User: An arginine on a strand of this bacterial ASCH domain-containing protein pairs with an aspartate in a minibinder's loop.
Target: MPELQPLTTSRKPVNPDAPTLWHRRLARLVARKWGVQMEANRNLSEGLLDGRRVAIRCAKSKTPPITVSGPVLERVHVVWGVFLTQTDSAEIYAMSAKDFKRIASFYSPRTGHPLYSARLSRFSRRAELIGTLSEDDILSIEIP
Starting binder: MKLSKEEKEFLKKSKKIFAYVFDDGDLIELFEEAMKGYEKDGDPAVLDLIFILFKIHADDVAEYLKENN

Co-folded model of the target and the binder:
């Protein structure tokens, strides 16, 4: 497992009840429903499913892309993109990390970590739709 | 190096938005290190990360700002 680096030395890992981290709660819900064994480190939205490492990334709507850093893509086998629909449901798409790297827009900040970003329209052209979340599922993460 | 109050507030707000938008501990750590470089030596690398945030995640930034003033 990769070594965890905390955000700051004085800050605790993500509080699951914190409203500013809604998309992390959504990733955990997806993990529970599809049986992904998530990393104990709550700063990571990745885990294991059937011996394969999965990164889970949630867009807050259909418009914003999902973004995965180079280090994450080097260690995961599959990227799951979770996208909200117009009816407050969500769709979960899966794509191999190799294919995601190939189709994503590439950004290389001066800090040296490449970023790979893909919107639903580009992501879904190659990704498998593996499931959906109902509006009731989505509402369940708004109340701790 | 000494930052103005406005610069310090800008960086703190930018970090909150960055952490809201990204669910990627490696990226959040990278932002923290870049922020330290800016505070210490005026290293502009953190501004590159802020630019990328606004460029590719503008809708997420707008959503954050609606919910937090």
How do they meet?

Model: That pair is target Arg57 and binder Asp24. Beyond it, the binder's second and third helices cover the target's Tyr107 to Leu115 stretch. All structures and outcomes here are model predictions, untested by experiment. Each trial alters the best binder so far, the parent sequence.

User: Is phenylalanine 22 to lysine, leucine 30 to glutamate, glutamate 32 to glutamine and proline 44 to serine an upgrade or a downgrade?

Model: A large predicted downgrade, with no reliable pose. In the parent sequence, Phe22 rests on target Thr67, Leu30 on Thr111 and His113, and Pro44 on Arg110. Making all three polar probably sacrifices packing.

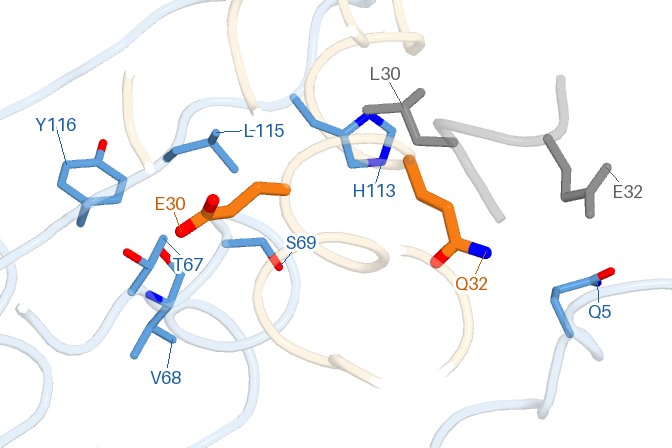
Leucine 30 to glutamate and glutamate 32 to glutamine, overlaid on the parent pose near target His113 and Leu115, with old side chains gray, new ones orange and the target blue. Each close-up shows one of several predicted models, with close polar atoms joined by dashes; the discussion ignores those that don't recur across predictions.

User: Say whether aspartate 23 to proline, leucine 30 to tyrosine and histidine 57 to phenylalanine hurts or helps.

Model: It hurts predicted binding and leaves the placement uncertain. Proline cannot keep Asp23's salt bridge to target Arg24, nor phenylalanine His57's hydrogen bond to target Thr67.

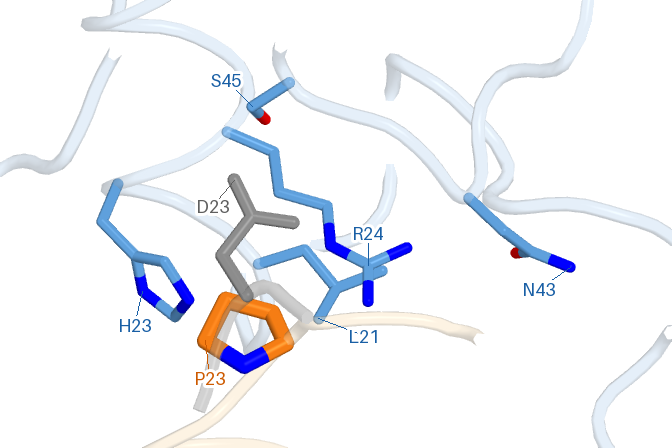
Aspartate 23 to proline, overlaid on the parent pose by target His23, Arg24 and Ser45.

User: Is glycine 25 to proline bad news?

Model: Yes, predicted binding falls, with no settled pose. Gly25 begins the second helix and hydrogen bonds to target Asn43, backbone to backbone. Proline is rigid and lacks an amide hydrogen, so it likely disrupts that close approach.

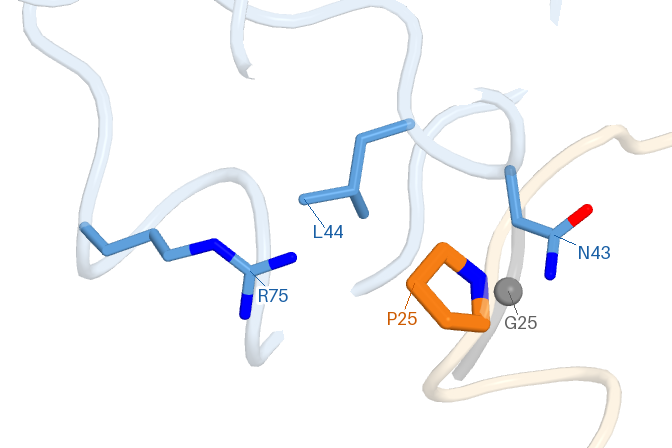
Glycine 25 to proline, beside target Asn43 and Leu44.

User: Lysine 15 to glutamine, glycine 25 to arginine and aspartate 26 to tyrosine: upgrade or downgrade?

Model: A predicted downgrade, without dependable docking. Arginine may crowd the backbone contact with target Asn43, and tyrosine removes Asp26's salt bridge to target Arg75.

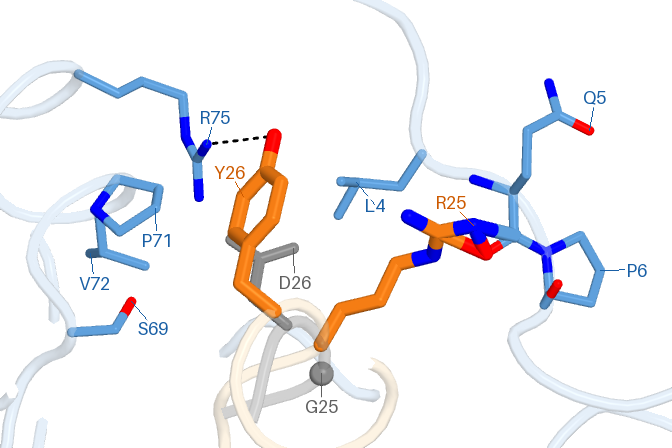
Glycine 25 to arginine and aspartate 26 to tyrosine, near target Val72 and Arg75.

User: Does alanine 34 to serine, proline 44 to glutamate and alanine 58 to proline hurt or help?

Model: It hurts badly in the prediction, and no clear pose emerges. Pro44's contact with target Arg110 is at stake. Ala58 has no lasting target contact, but proline there could kink the third helix.

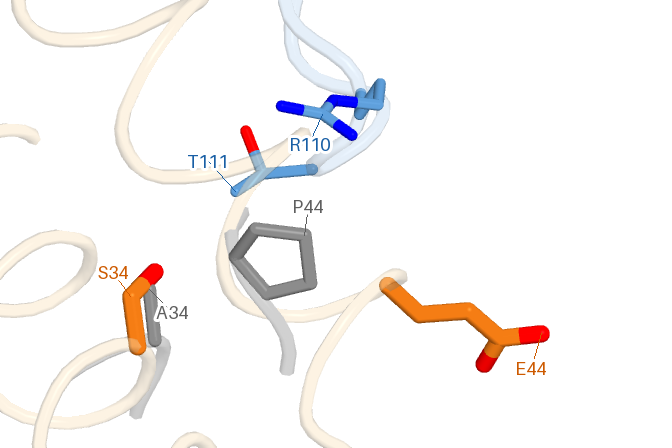
Proline 44 to glutamate and alanine 34 to serine, overlaid on the parent pose by target Arg110 and Thr111.

User: Is aspartate 26 to glutamate, leucine 27 to histidine, glutamate 29 to histidine and isoleucine 56 to tyrosine bad news?

Model: Yes, very bad for predicted binding, with the pose unresolved. Leu27 lies against target Ser69 and Leu115, and Ile56 against Tyr107. More polar rings may fit these spots poorly.

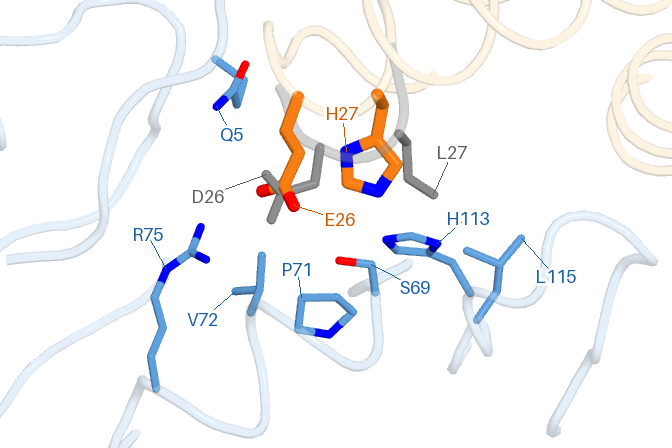
Aspartate 26 to glutamate and leucine 27 to histidine, overlaid on the parent pose near target Arg75 and Leu115.

User: Is aspartate 23 to tryptophan, aspartate 26 to tyrosine, glutamate 29 to serine and aspartate 48 to glutamine an upgrade or a downgrade?

Model: A steep predicted downgrade, lacking a trustworthy pose. Four negative charges go, including the partners of target Arg24 and Arg75, which probably suits this arginine-rich surface poorly.

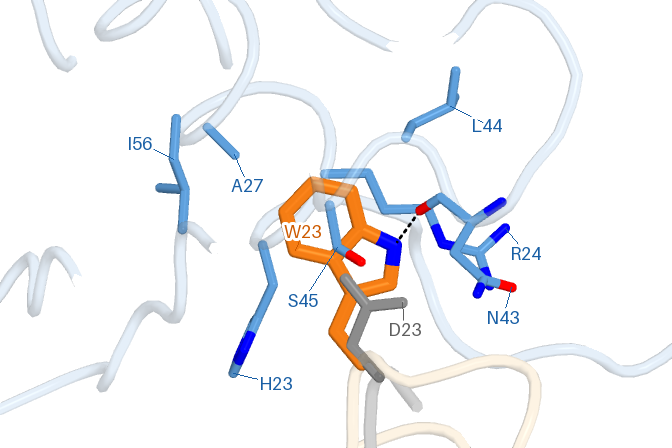
Aspartate 23 to tryptophan, among target His23, Arg24 and Ser45.

User: Does isoleucine 56 to tyrosine alone hurt or help?

Model: It hurts predicted binding and is enough to unsettle the pose. The space where Ile56 meets target Tyr107 seems to suit a compact aliphatic group better than a long phenol.

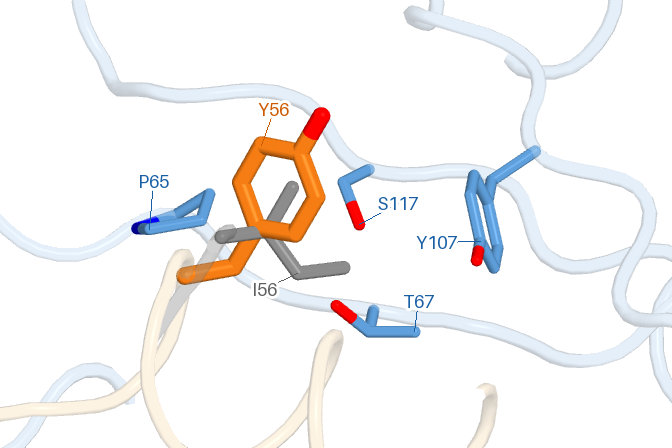
Isoleucine 56 to tyrosine, near target Thr67 and Tyr107.

User: Is aspartate 23 to glutamine, aspartate 26 to methionine, glutamate 32 to isoleucine and histidine 57 to serine bad news?

Model: Yes, predicted binding weakens and the docking is doubtful. The partners of target Arg24 and Arg75 go again, and serine may be too short to replace His57 against target Pro65 and Thr67.

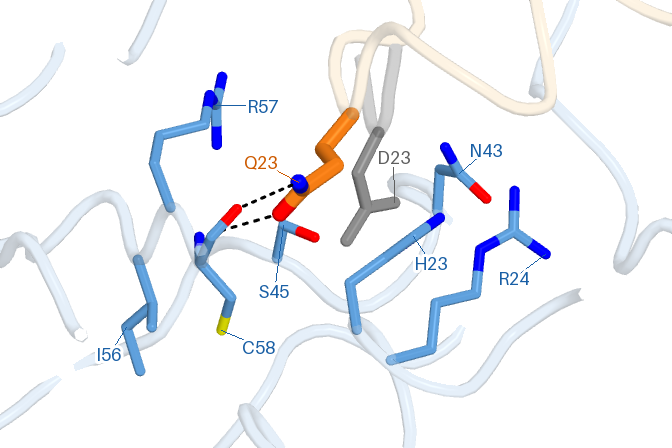
Aspartate 23 to glutamine, near target His23, Arg24 and Ser45.

User: Glutamate 32 to aspartate: upgrade or downgrade?

Model: Neither; a predicted sideways move. This second-helix position keeps its charge and has no consistent target contact either way. The starting binder remains the parent sequence.

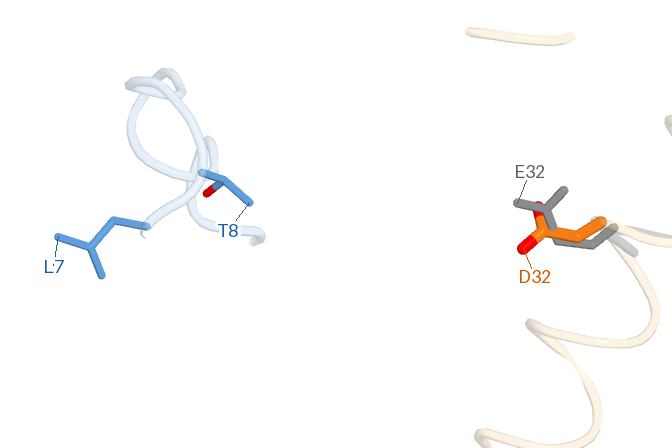
Glutamate 32 to aspartate, with target Leu7 and Thr8.

User: Say whether lysine 15 to arginine, aspartate 23 to phenylalanine, isoleucine 28 to lysine and isoleucine 52 to arginine hurts or helps.

Model: It hurts predicted binding, leaving no firm pose. Ile52 nestles among target Tyr107, Pro109 and Leu115, an unlikely home for a charge. Target Arg24 also loses its partner Asp23 and may repel the new Lys28.

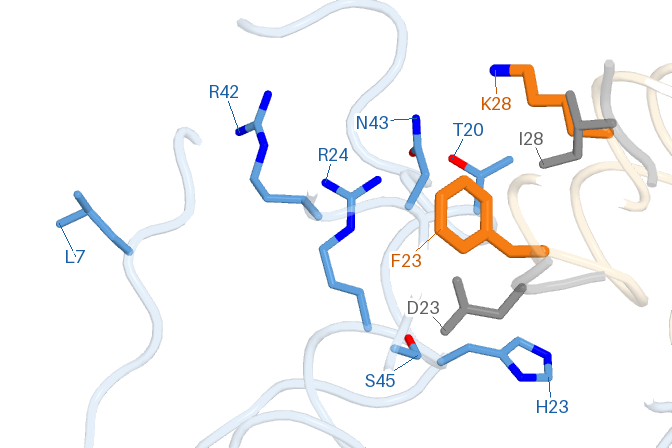
Aspartate 23 to phenylalanine and isoleucine 28 to lysine, near target His23 and Arg24.

User: Is lysine 15 to tyrosine, phenylalanine 22 to leucine, phenylalanine 51 to isoleucine and aspartate 59 to methionine bad news?

Model: No, it is good news for predicted binding and becomes the parent sequence. Tyr15, on the first helix, makes a new contact with target Leu7. Leu22 leaves target Thr67 and just grazes Arg24, while Ile51 and Met59 have no regular target contact. Binder Asp24 and Asp26 gain packing on target Arg57 and Val72, though Asp26 nears the like-charged Glu46 and some packing elsewhere is lost. No single change can be credited.

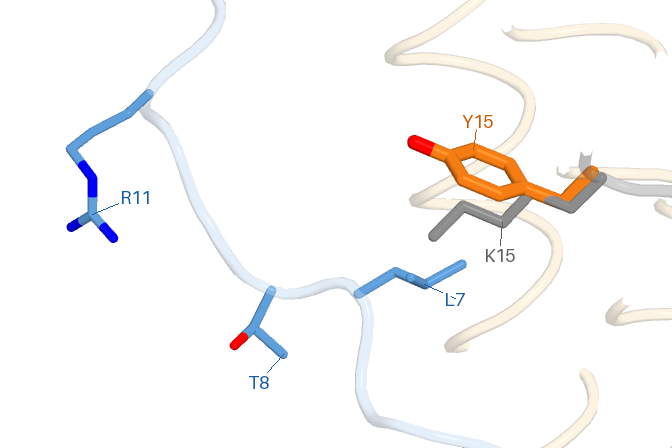
Lysine 15 to tyrosine, near target Leu7, Thr8 and Arg11.

User: Is aspartate 24 to glutamate, aspartate 48 to glycine and aspartate 60 to phenylalanine an upgrade or a downgrade?

Model: A major predicted downgrade, with no convincing pose. Asp24 pairs with target Arg57 and hydrogen bonds to Ser69's side chain and backbone, a network that longer glutamate may overshoot. Glycine cannot mimic Asp48's hold on target Arg110, and phenylalanine adds bulk by target Pro64.

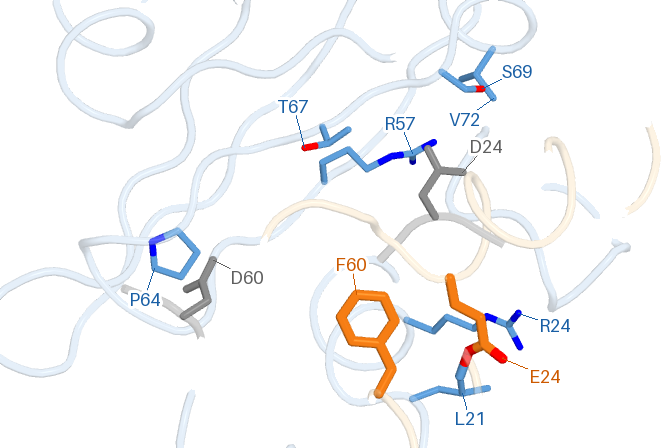
Aspartate 24 to glutamate and aspartate 60 to phenylalanine, near target Arg57, Pro64 and Ser69.

User: Does leucine 30 to isoleucine hurt or help?

Model: It helps predicted binding and is carried forward. Both residues touch target Thr111 and His113, so the contacts alone don't explain it. The pose shifts, suggesting that the different branching seats the second helix better.

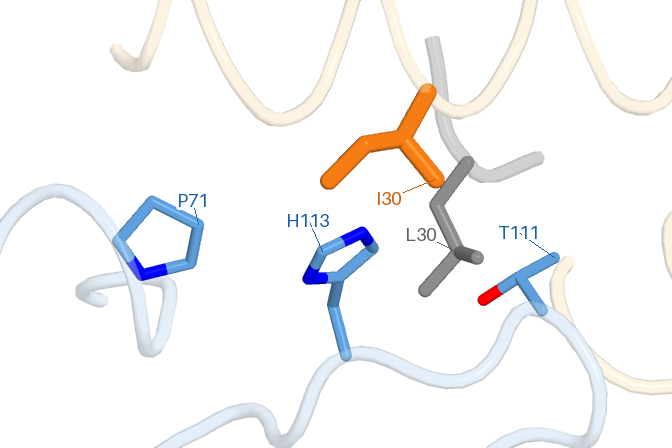
Leucine 30 to isoleucine, beside target Thr111 and His113.

User: Is lysine 16 to glutamine, aspartate 48 to valine and leucine 65 to arginine bad news?

Model: Yes, predicted binding drops sharply and the pose becomes unreliable. Of these, only Asp48 consistently touches the target, hydrogen bonding to Arg110's backbone. Valine's side chain cannot do that, making it the likeliest cause.

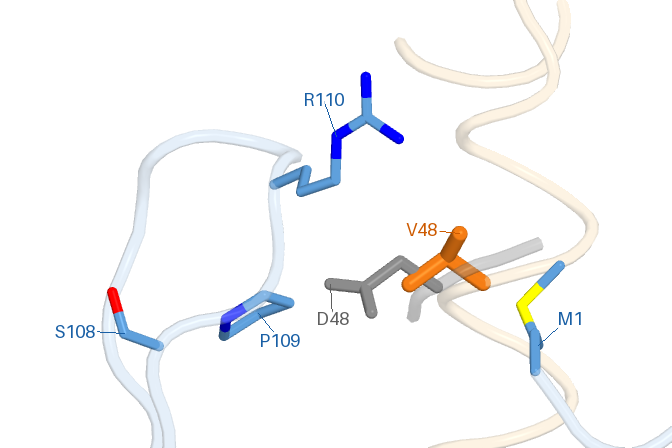
Aspartate 48 to valine, overlaid on the parent pose by target Pro109 and Arg110.

User: Aspartate 26 to valine, alanine 34 to serine and glycine 37 to lysine: upgrade or downgrade?

Model: A predicted upgrade, and the new parent sequence. Val26 gives up the salt bridge to target Arg75 but keeps touching Pro71 and Val72, nonpolar neighbors that may prefer it. Position 34 still only brushes target Thr111, and Lys37 finds no steady partner, though replacing glycine could stabilize the helix. Their shares cannot be separated.

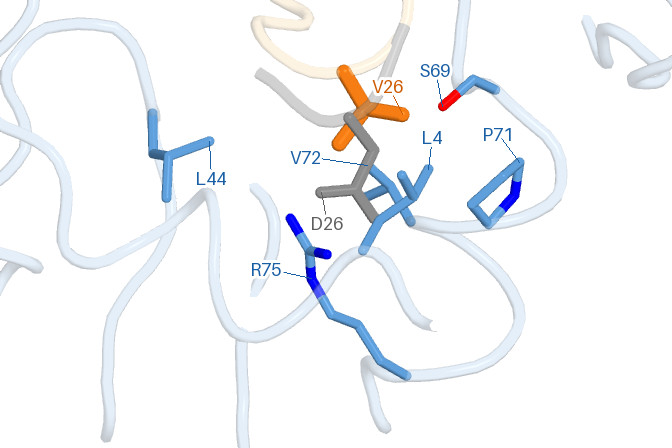
Aspartate 26 to valine, near target Pro71, Val72 and Arg75.

User: Does lysine 16 to phenylalanine, aspartate 23 to tyrosine and isoleucine 52 to valine hurt or help?

Model: It hurts predicted binding, despite new contacts in a shifted pose. Phe16 reaches target Val14. Tyr23 trades packing on target His23 and Arg57 for Arg24 and Asn43 to Ser45, adding hydrogen bonds to the Arg42 and Leu44 backbones. Val52 still meets target Tyr107 and Pro109. The lost charge at 23 or smaller side chain at 52 may outweigh the additions.

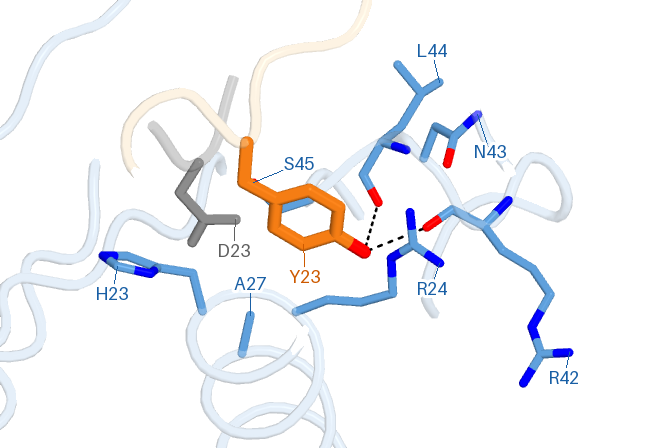
Aspartate 23 to tyrosine, among target Arg24, Arg42, Leu44 and Ser45.

User: Which design is best overall?

Model: The parent sequence that gained Val26, Ser34 and Lys37, predicted to bind far better than the start, with a confident interface.
Final binder: MKLSKEEKEFLKKSYKIFAYVLDDGVLIEIFEESMKKYEKDGDPAVLDLIIILFKIHAMDVAEYLKENN

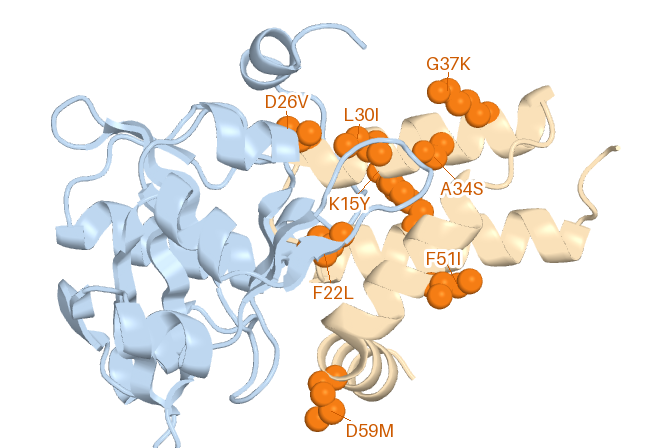
The final complex, target pale blue and binder pale orange, with changed side chains as orange spheres.

User: What does this target want?

Model: The predictions favor a loop with Asp23 by target His23 and Arg57, Asp24 linking Arg57 and Ser69, and then Gly25 against the target's Asn43 backbone. They favor aliphatic side chains along the helices: binder Val26 on target Pro71 and Val72, Leu27 on Leu115, Ile30 on Thr111 and His113, Leu49 and Ile52 around Pro109, and Ile56 on Tyr107. Binder Asp48 and His57 add hydrogen bonds to target Arg110 and Thr67.

They disfavor proline at 25 and tyrosine at 56. Less certainly, since those changes came in groups, they argue against replacing Asp23, Asp24 or Asp48, or putting charges at 30 and 52.